# Nanobody substitutions at the surface of a DUF3303 protein

The target is a bacterial DUF3303 domain-containing protein.

Target sequence: MLFLMHWQFKTGYHEKAARKFLETGAPLPACKSWKRYHAPGSVQGWILVETDDAGVCYEHAAEWAECLDWTVTPVFTDEQAGPLMGKVYS

Starting nanobody, numbered sequentially along the chain: EVQLVESGGGVVQPGRSLRLSCAASGFTFSSSYMHWVRQAPGKGLEWIGNIGTTGITSYNPSLKSLVTISRDDSTNTLYLQMNSLRAEDTAIYYCARAGLVYGIIKSPLEVLHYWGKGTLVTVSS

The two are predicted to dock like this:
Amino acid sequence: MLFLMHWQFKTGYHEKAARKFLETGAPLPACKSWKRYHAPGSVQGWILVETDDAGVCYEHAAEWAECLDWTVTPVFTDEQAGPLMGKVYS
Amino acid sequence: EVQLVESGGGVVQPGRSLRLSCAASGFTFSSSYMHWVRQAPGKGLEWIGNIGTTGITSYNPSLKSLVTISRDDSTNTLYLQMNSLRAEDTAIYYCARAGLVYGIIKSPLEVLHYWGKGTLVTVSS
Repeated sequence: MLFLMHWQFKTGYHEKAARKFLETGAPLPACKSWKRYHAPGSVQGWILVETDDAGVCYEHAAEWAECLDWTVTPVFTDEQAGPLMGKVYS
Repeated sequence: EVQLVESGGGVVQPGRSLRLSCAASGFTFSSSYMHWVRQAPGKGLEWIGNIGTTGITSYNPSLKSLVTISRDDSTNTLYLQMNSLRAEDTAIYYCARAGLVYGIIKSPLEVLHYWGKGTLVTVSS
């Protein structure tokens, strides 16, 4: 299952968050795969996470909760959504 | 320079418990994710788990009932508690430090930049 984790720096935590990222590499808990994307300036970004355990998203967000605000959204590829859309709107 | 030194390995009987230590120096330990990994004879690397800077742990699902990772930031020391040891737990145990990695990550091993030399644990009657 795919999740899109959106993060944004909390006000006043820009430097702390950036330094923690550089020092730690900000790895996710064990899951099938993940990739991180930064908006320009890195004040917000996204992580595409593949996991059968949504607890991965919870644990990562909790590790960073001092510095970052999070929104986590289940997402579908075109290959997944297309058949469902066709079924619903037949 | 980053140094990671494991200790506490040795020969133990099946069913016993063992605690491994990893002494860290040359970096800000309290600001690092720390990991345990093992390699059984003739086998590949197996990630055991990690501990983040806030103390949140993540474990390999196949091992999570058998191990506990902890850290003491005042002494720059990482710990691995192993319980109810079995012959299949015989391995070299490494501590490792995560670093910044690029691309799609498909295994926790891919984020590990610095490794200790390891400590041998032999579970034998």

All structures and outcomes here are computed predictions, and none has been tested by experiment.

## CDR3 and CDR1

Q: Trial 1 makes the substitution V111F in the binder's CDR3. What does an aromatic ring do here?

A: The design ranks worse than its parent, the best design so far. Val111 rests against the target's Pro27, whereas the Phe variant cannot be placed on the target with confidence. The ring may be too bulky for this spot.

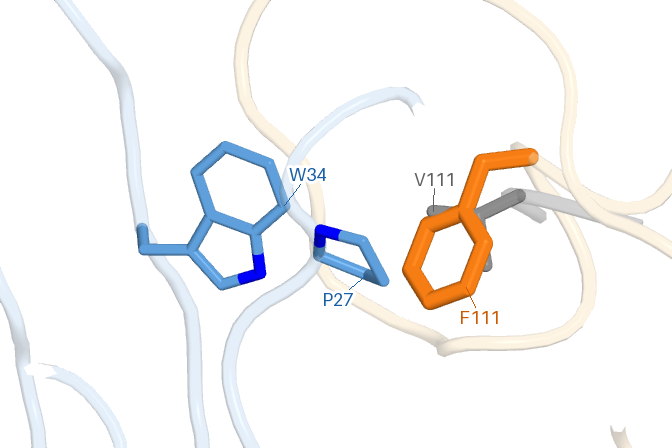
V111F beside target Pro27 and Trp34, with the old side chain in gray, the new one in orange and target residues in blue. The close-ups each come from a single predicted structure, whose polar contacts are dashed; the description keeps to bonds found in a majority of the models.

Q: Trial 2 brings a charge into CDR3 with I105E. How does it fare?

A: Predicted affinity falls. Ile105 lies against the target's Trp34, and their backbones share a hydrogen bond. No reliable binding arrangement emerges with Glu, perhaps because a carboxylate is a poor replacement for hydrocarbon beside a largely nonpolar ring.

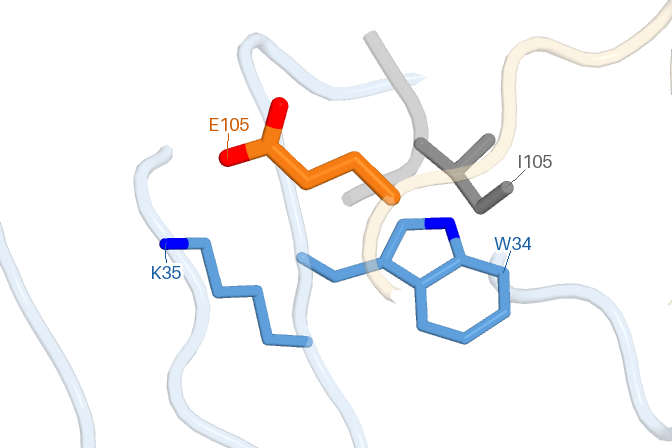
I105E with target Trp34 and Lys35.

Q: What follows from A98M, which lengthens a CDR3 side chain, in trial 3?

A: It is computed to be unfavorable. Ala98 only grazes the target's Thr24 and Pro27, and with Met the binder's placement becomes uncertain. Light contact need not mean that there is room for a longer side chain.

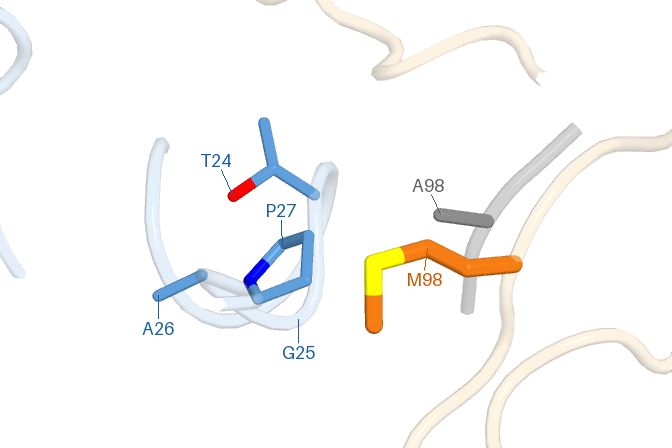
A98M near target Thr24, Gly25, Ala26 and Pro27.

Q: Trial 4 moves to CDR1 with Y33V. What is the effect?

A: The variant comes out behind in the prediction. Tyr33 sits against the target's Thr24, Pro27 and Glu63 and hydrogen-bonds to Trp64. Val has neither the ring's reach nor its hydroxyl, which probably explains why no dependable complex is modelled.

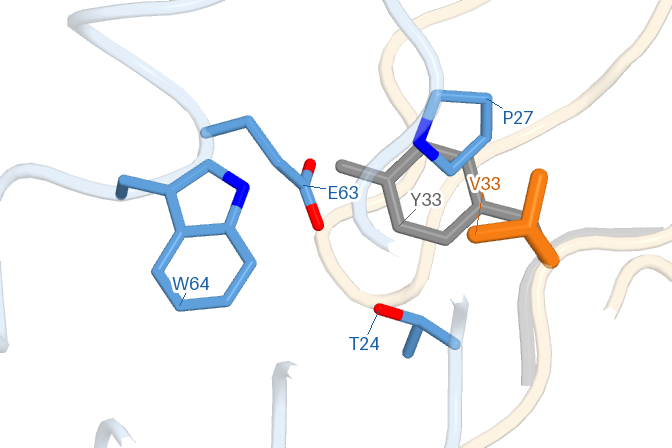
Y33V among target Thr24, Pro27, Glu63 and Trp64.

Q: How does V111W, back in CDR3, compare with the parent in trial 5?

A: It ranks worse. The contact between Val111 and the target's Pro27 gives way to an uncertain arrangement, as it did with Phe. Both results suggest limited space.

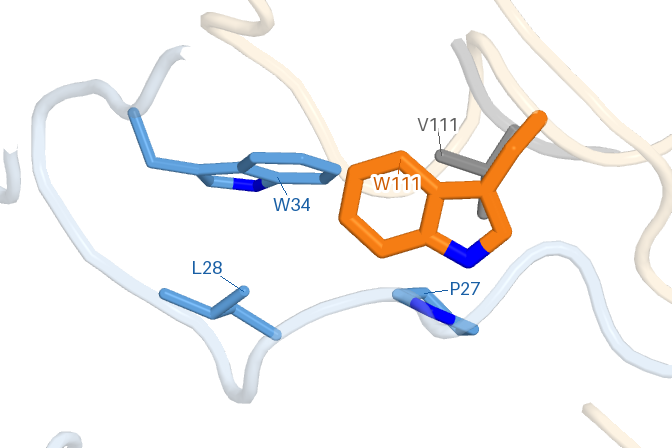
V111W with target Pro27, Leu28 and Trp34.

Q: Trial 6 puts proline into CDR3 through L100P. What happens?

A: The substitution is expected to hurt. Leu100 lies against the target's Phe21 and Gly25, while the Pro variant has no clear position on the target. Proline offers less hydrophobic reach and restricts the backbone, and either could be responsible.

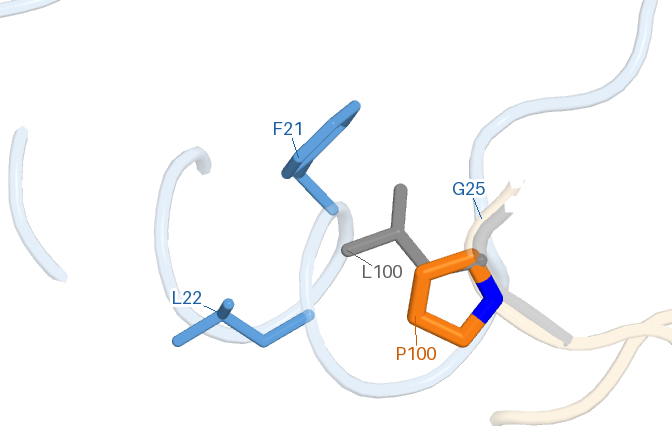
L100P beside target Phe21, Leu22 and Gly25.

## CDR2 and the middle of CDR3

Q: In trial 7, T57I makes a CDR2 residue more hydrophobic. Does the ranking move?

A: It stays about the same, and the parent is retained. Thr and Ile both just brush the target's Glu59, so this side chain seems to contribute little to the interface.

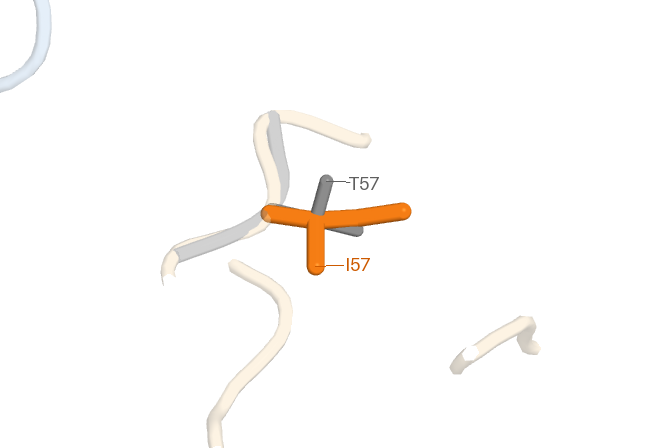
T57I, with no target residue near enough to be drawn.

Q: Trial 8 places a neutral amide in CDR3 with I105N. What is predicted?

A: The design comes out behind. Where Ile105 meets the target's Trp34, Asn leaves the complex poorly defined. Since Asn is uncharged, the loss of hydrophobic surface is a likelier common cause for this result and that of I105E than charge alone.

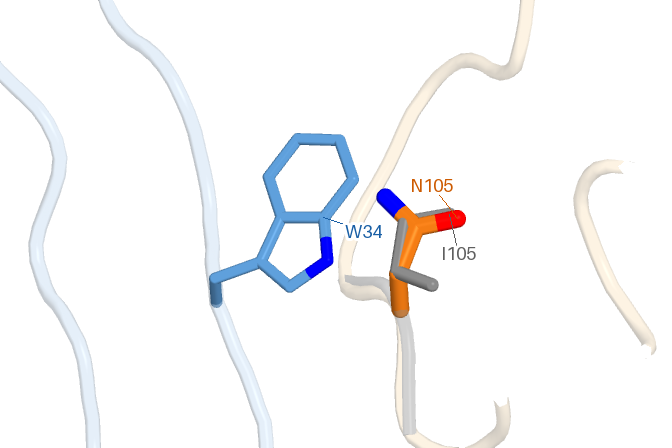
I105N next to target Trp34.

Q: What does T53R do to CDR2 in trial 9?

A: Predicted affinity falls. Thr53 hydrogen-bonds to the target's Lys20 and Glu63, and its backbone also bonds to Glu63. The Arg variant cannot be reliably positioned. Although Arg might seem suited to a nearby glutamate, it may be too long for this close network, or be repelled by Lys20.

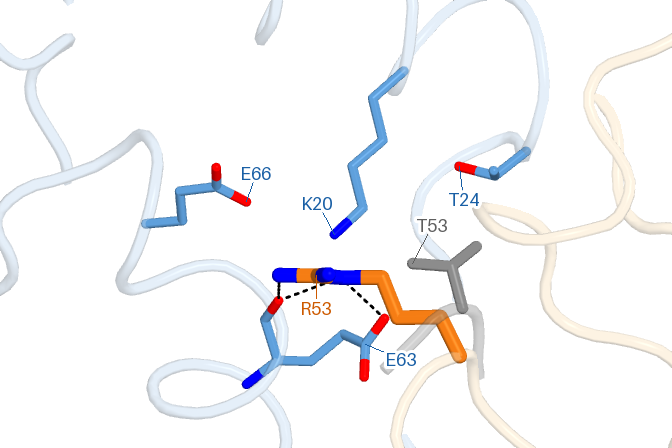
T53R with target Lys20, Thr24, Glu63 and Glu66.

Q: Trial 10 introduces an acid into CDR3 with I104E. How does it compare?

A: It ranks better and becomes the parent. Ile104 leans on the target's Lys35. Glu104 keeps that contact, and also meets Ser33 and hydrogen-bonds to it. A polar side chain plausibly suits these polar strand residues, and the lysine's positive charge may help, though no salt bridge is modelled.

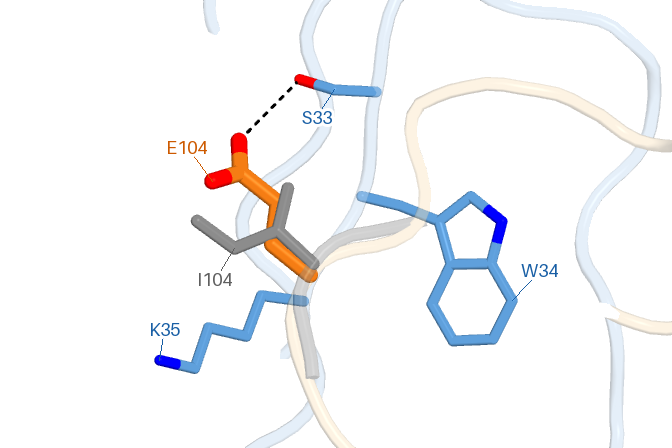
I104E alongside target Ser33, Trp34 and Lys35.

Q: With Glu104 carried forward, trial 11 changes its neighbor by I105T. What results?

A: The substitution is computed to be unfavorable. The parent's Ile105 still pairs with the target's Trp34, but the Thr variant gives no trustworthy arrangement. Thr is branched like Ile, so branching alone appears insufficient.

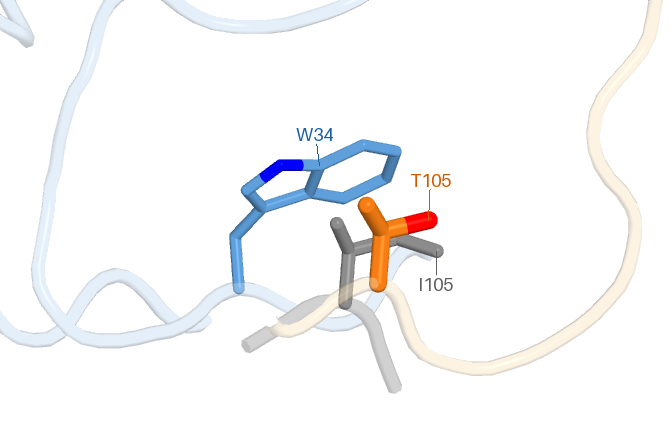
I105T beside target Trp34.

## Along CDR3, from end to end

Q: Trial 12 adds a hydroxyl near the start of CDR3 with A98S. What is the outcome?

A: The design ranks far better and is the new parent. Ala98 skims the target's Thr24 and Pro27, and Ser98 does the same while also lightly reaching Glu23. Such faint contacts do not explain so large a gain. A small polar group might help settle the loop, but that is conjecture.

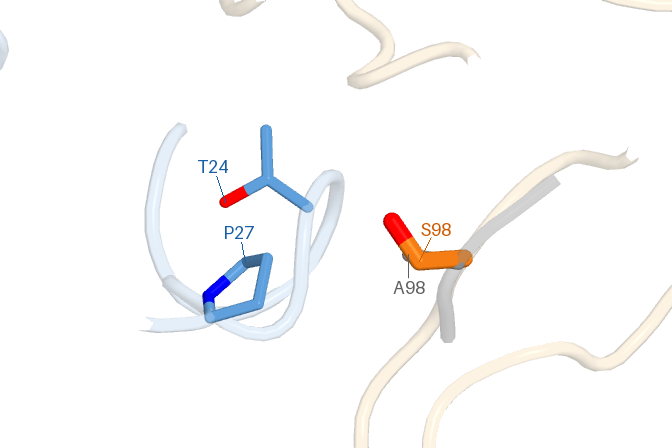
A98S near target Thr24 and Pro27.

Q: Trial 13 repeats I105T, now on the A98S/I104E parent. How does it fare in this setting?

A: It comes out behind. This time the complex is defined, and Thr105, like Ile, touches the target's Trp34 and keeps the backbone hydrogen bond. The difference probably lies in the quality of the contact, since Thr presents less nonpolar surface.

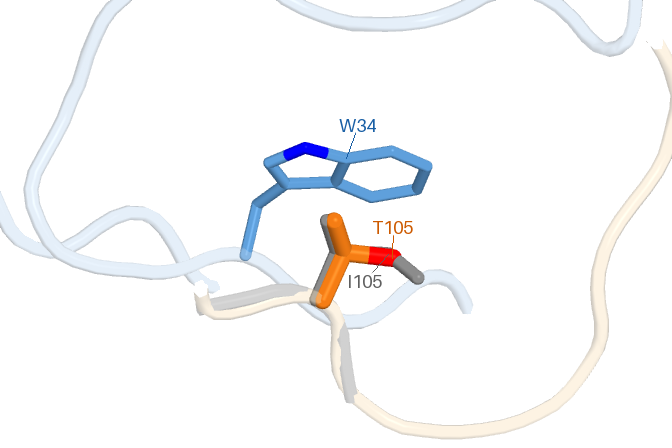
I105T with target Trp34.

Q: What happens when trial 14 applies S98Y?

A: Predicted affinity falls sharply. Ser98 lightly touches the target's Glu23, Thr24 and Pro27, but with Tyr the binder has no convincing placement. Tyr also bears a hydroxyl, so this result, together with A98M, points to a size limit.

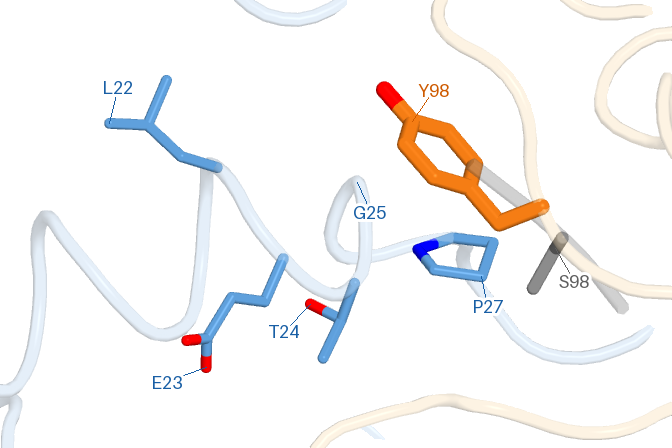
S98Y among target Leu22, Glu23, Thr24, Gly25 and Pro27.

Q: Trial 15 returns to V111F, on the A98S/I104E parent. Where does it rank?

A: It ranks far worse. Phe111 keeps Val's contact with the target's Pro27 and adds Trp34, while the binder's Leu100 newly meets the target's Leu22. These added contacts do not account for the loss. Fitting the ring may strain the loop, in keeping with the earlier aromatic substitutions here.

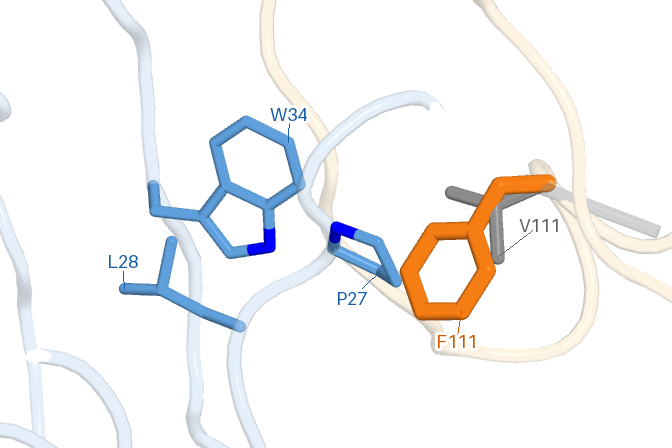
V111F with target Pro27, Leu28 and Trp34.

Q: Trial 16 adds a methyl group through G99A. What difference does it make?

A: The prediction is essentially unchanged, so Gly99 stays. Both residues make only glancing contact with the target's Thr24 and Gly25. The methyl seems to be tolerated without adding anything useful.

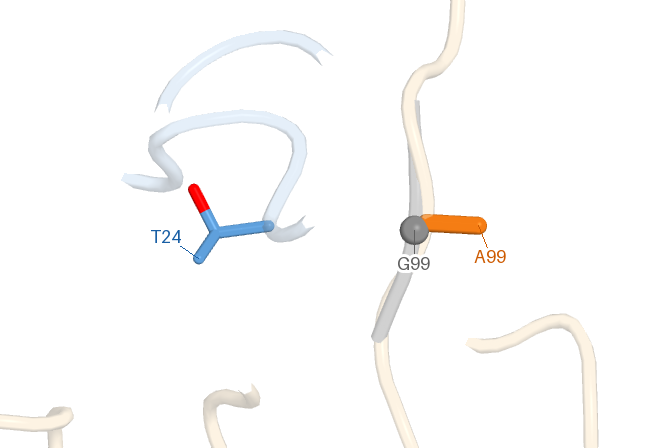
G99A next to target Thr24.

Q: In trial 17, R97H alters the base of CDR3. What is its effect?

A: It is expected to hurt. Arg97 forms a salt bridge with the target's Glu23, whereas His97 makes no lasting contact with the target. His is shorter and mostly uncharged at neutral pH, so it probably lacks both the reach and the charge for this pairing.

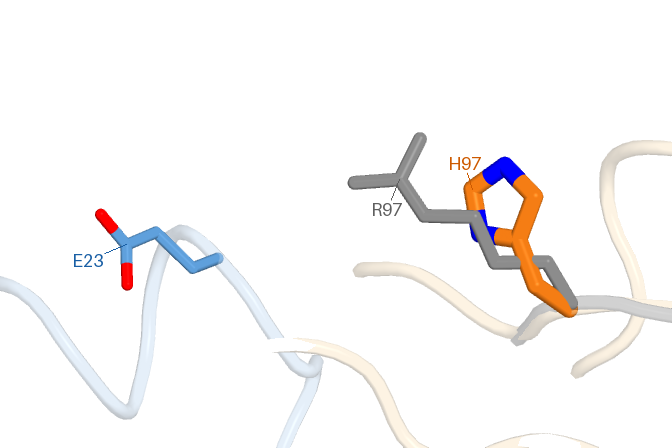
R97H with target Glu23.

## The whole interface

The best design overall is A98S/I104E, from trial 12. It ranks far better than the starting nanobody, and its interface is predicted with moderate confidence.

Final sequence: EVQLVESGGGVVQPGRSLRLSCAASGFTFSSSYMHWVRQAPGKGLEWIGNIGTTGITSYNPSLKSLVTISRDDSTNTLYLQMNSLRAEDTAIYYCARSGLVYGEIKSPLEVLHYWGKGTLVTVSS

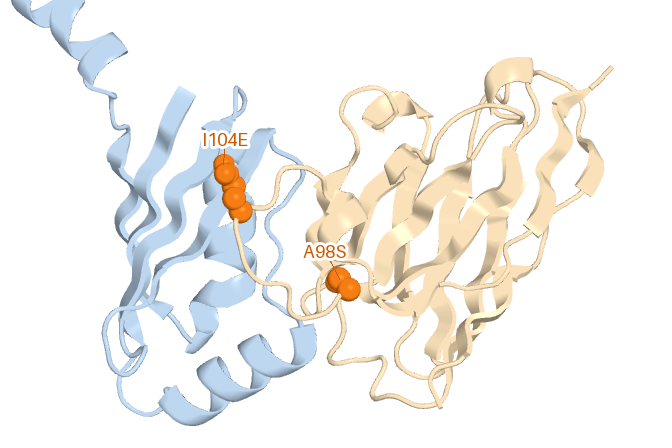
The final complex, with the target in pale blue, the binder in pale orange and the A98S/I104E side chains as orange spheres.

The predictions favor a binder that covers the target's Phe21 to Pro27 stretch with well-sized side chains: Tyr33, which also hydrogen-bonds to target Trp64, hydrophobic Leu100 and compact Val111. Nearby, they favor a long, positive Arg97 opposite target Glu23 and a small residue at binder position 98, where Ser is the best of those tried.

Along the target's strand, adjacent binder positions call for different chemistry. Polar Glu104 is preferred beside target Ser33 and Lys35, and nonpolar Ile105 against Trp34. In CDR2, short, hydrogen-bonding Thr53 is favored at target Lys20 and Glu63. The binder's Ser31, Trp47, Thr54, Ile56 and Ser58 also make modelled contacts, but their preferences are untested.

The substitutions to avoid, by these predictions, are bulky residues at binder positions 98 and 111, polar ones at 105, Val at 33, Arg at 53, His at 97 and Pro at 100. Matching size and polarity at each site appears to matter more than adding contacts.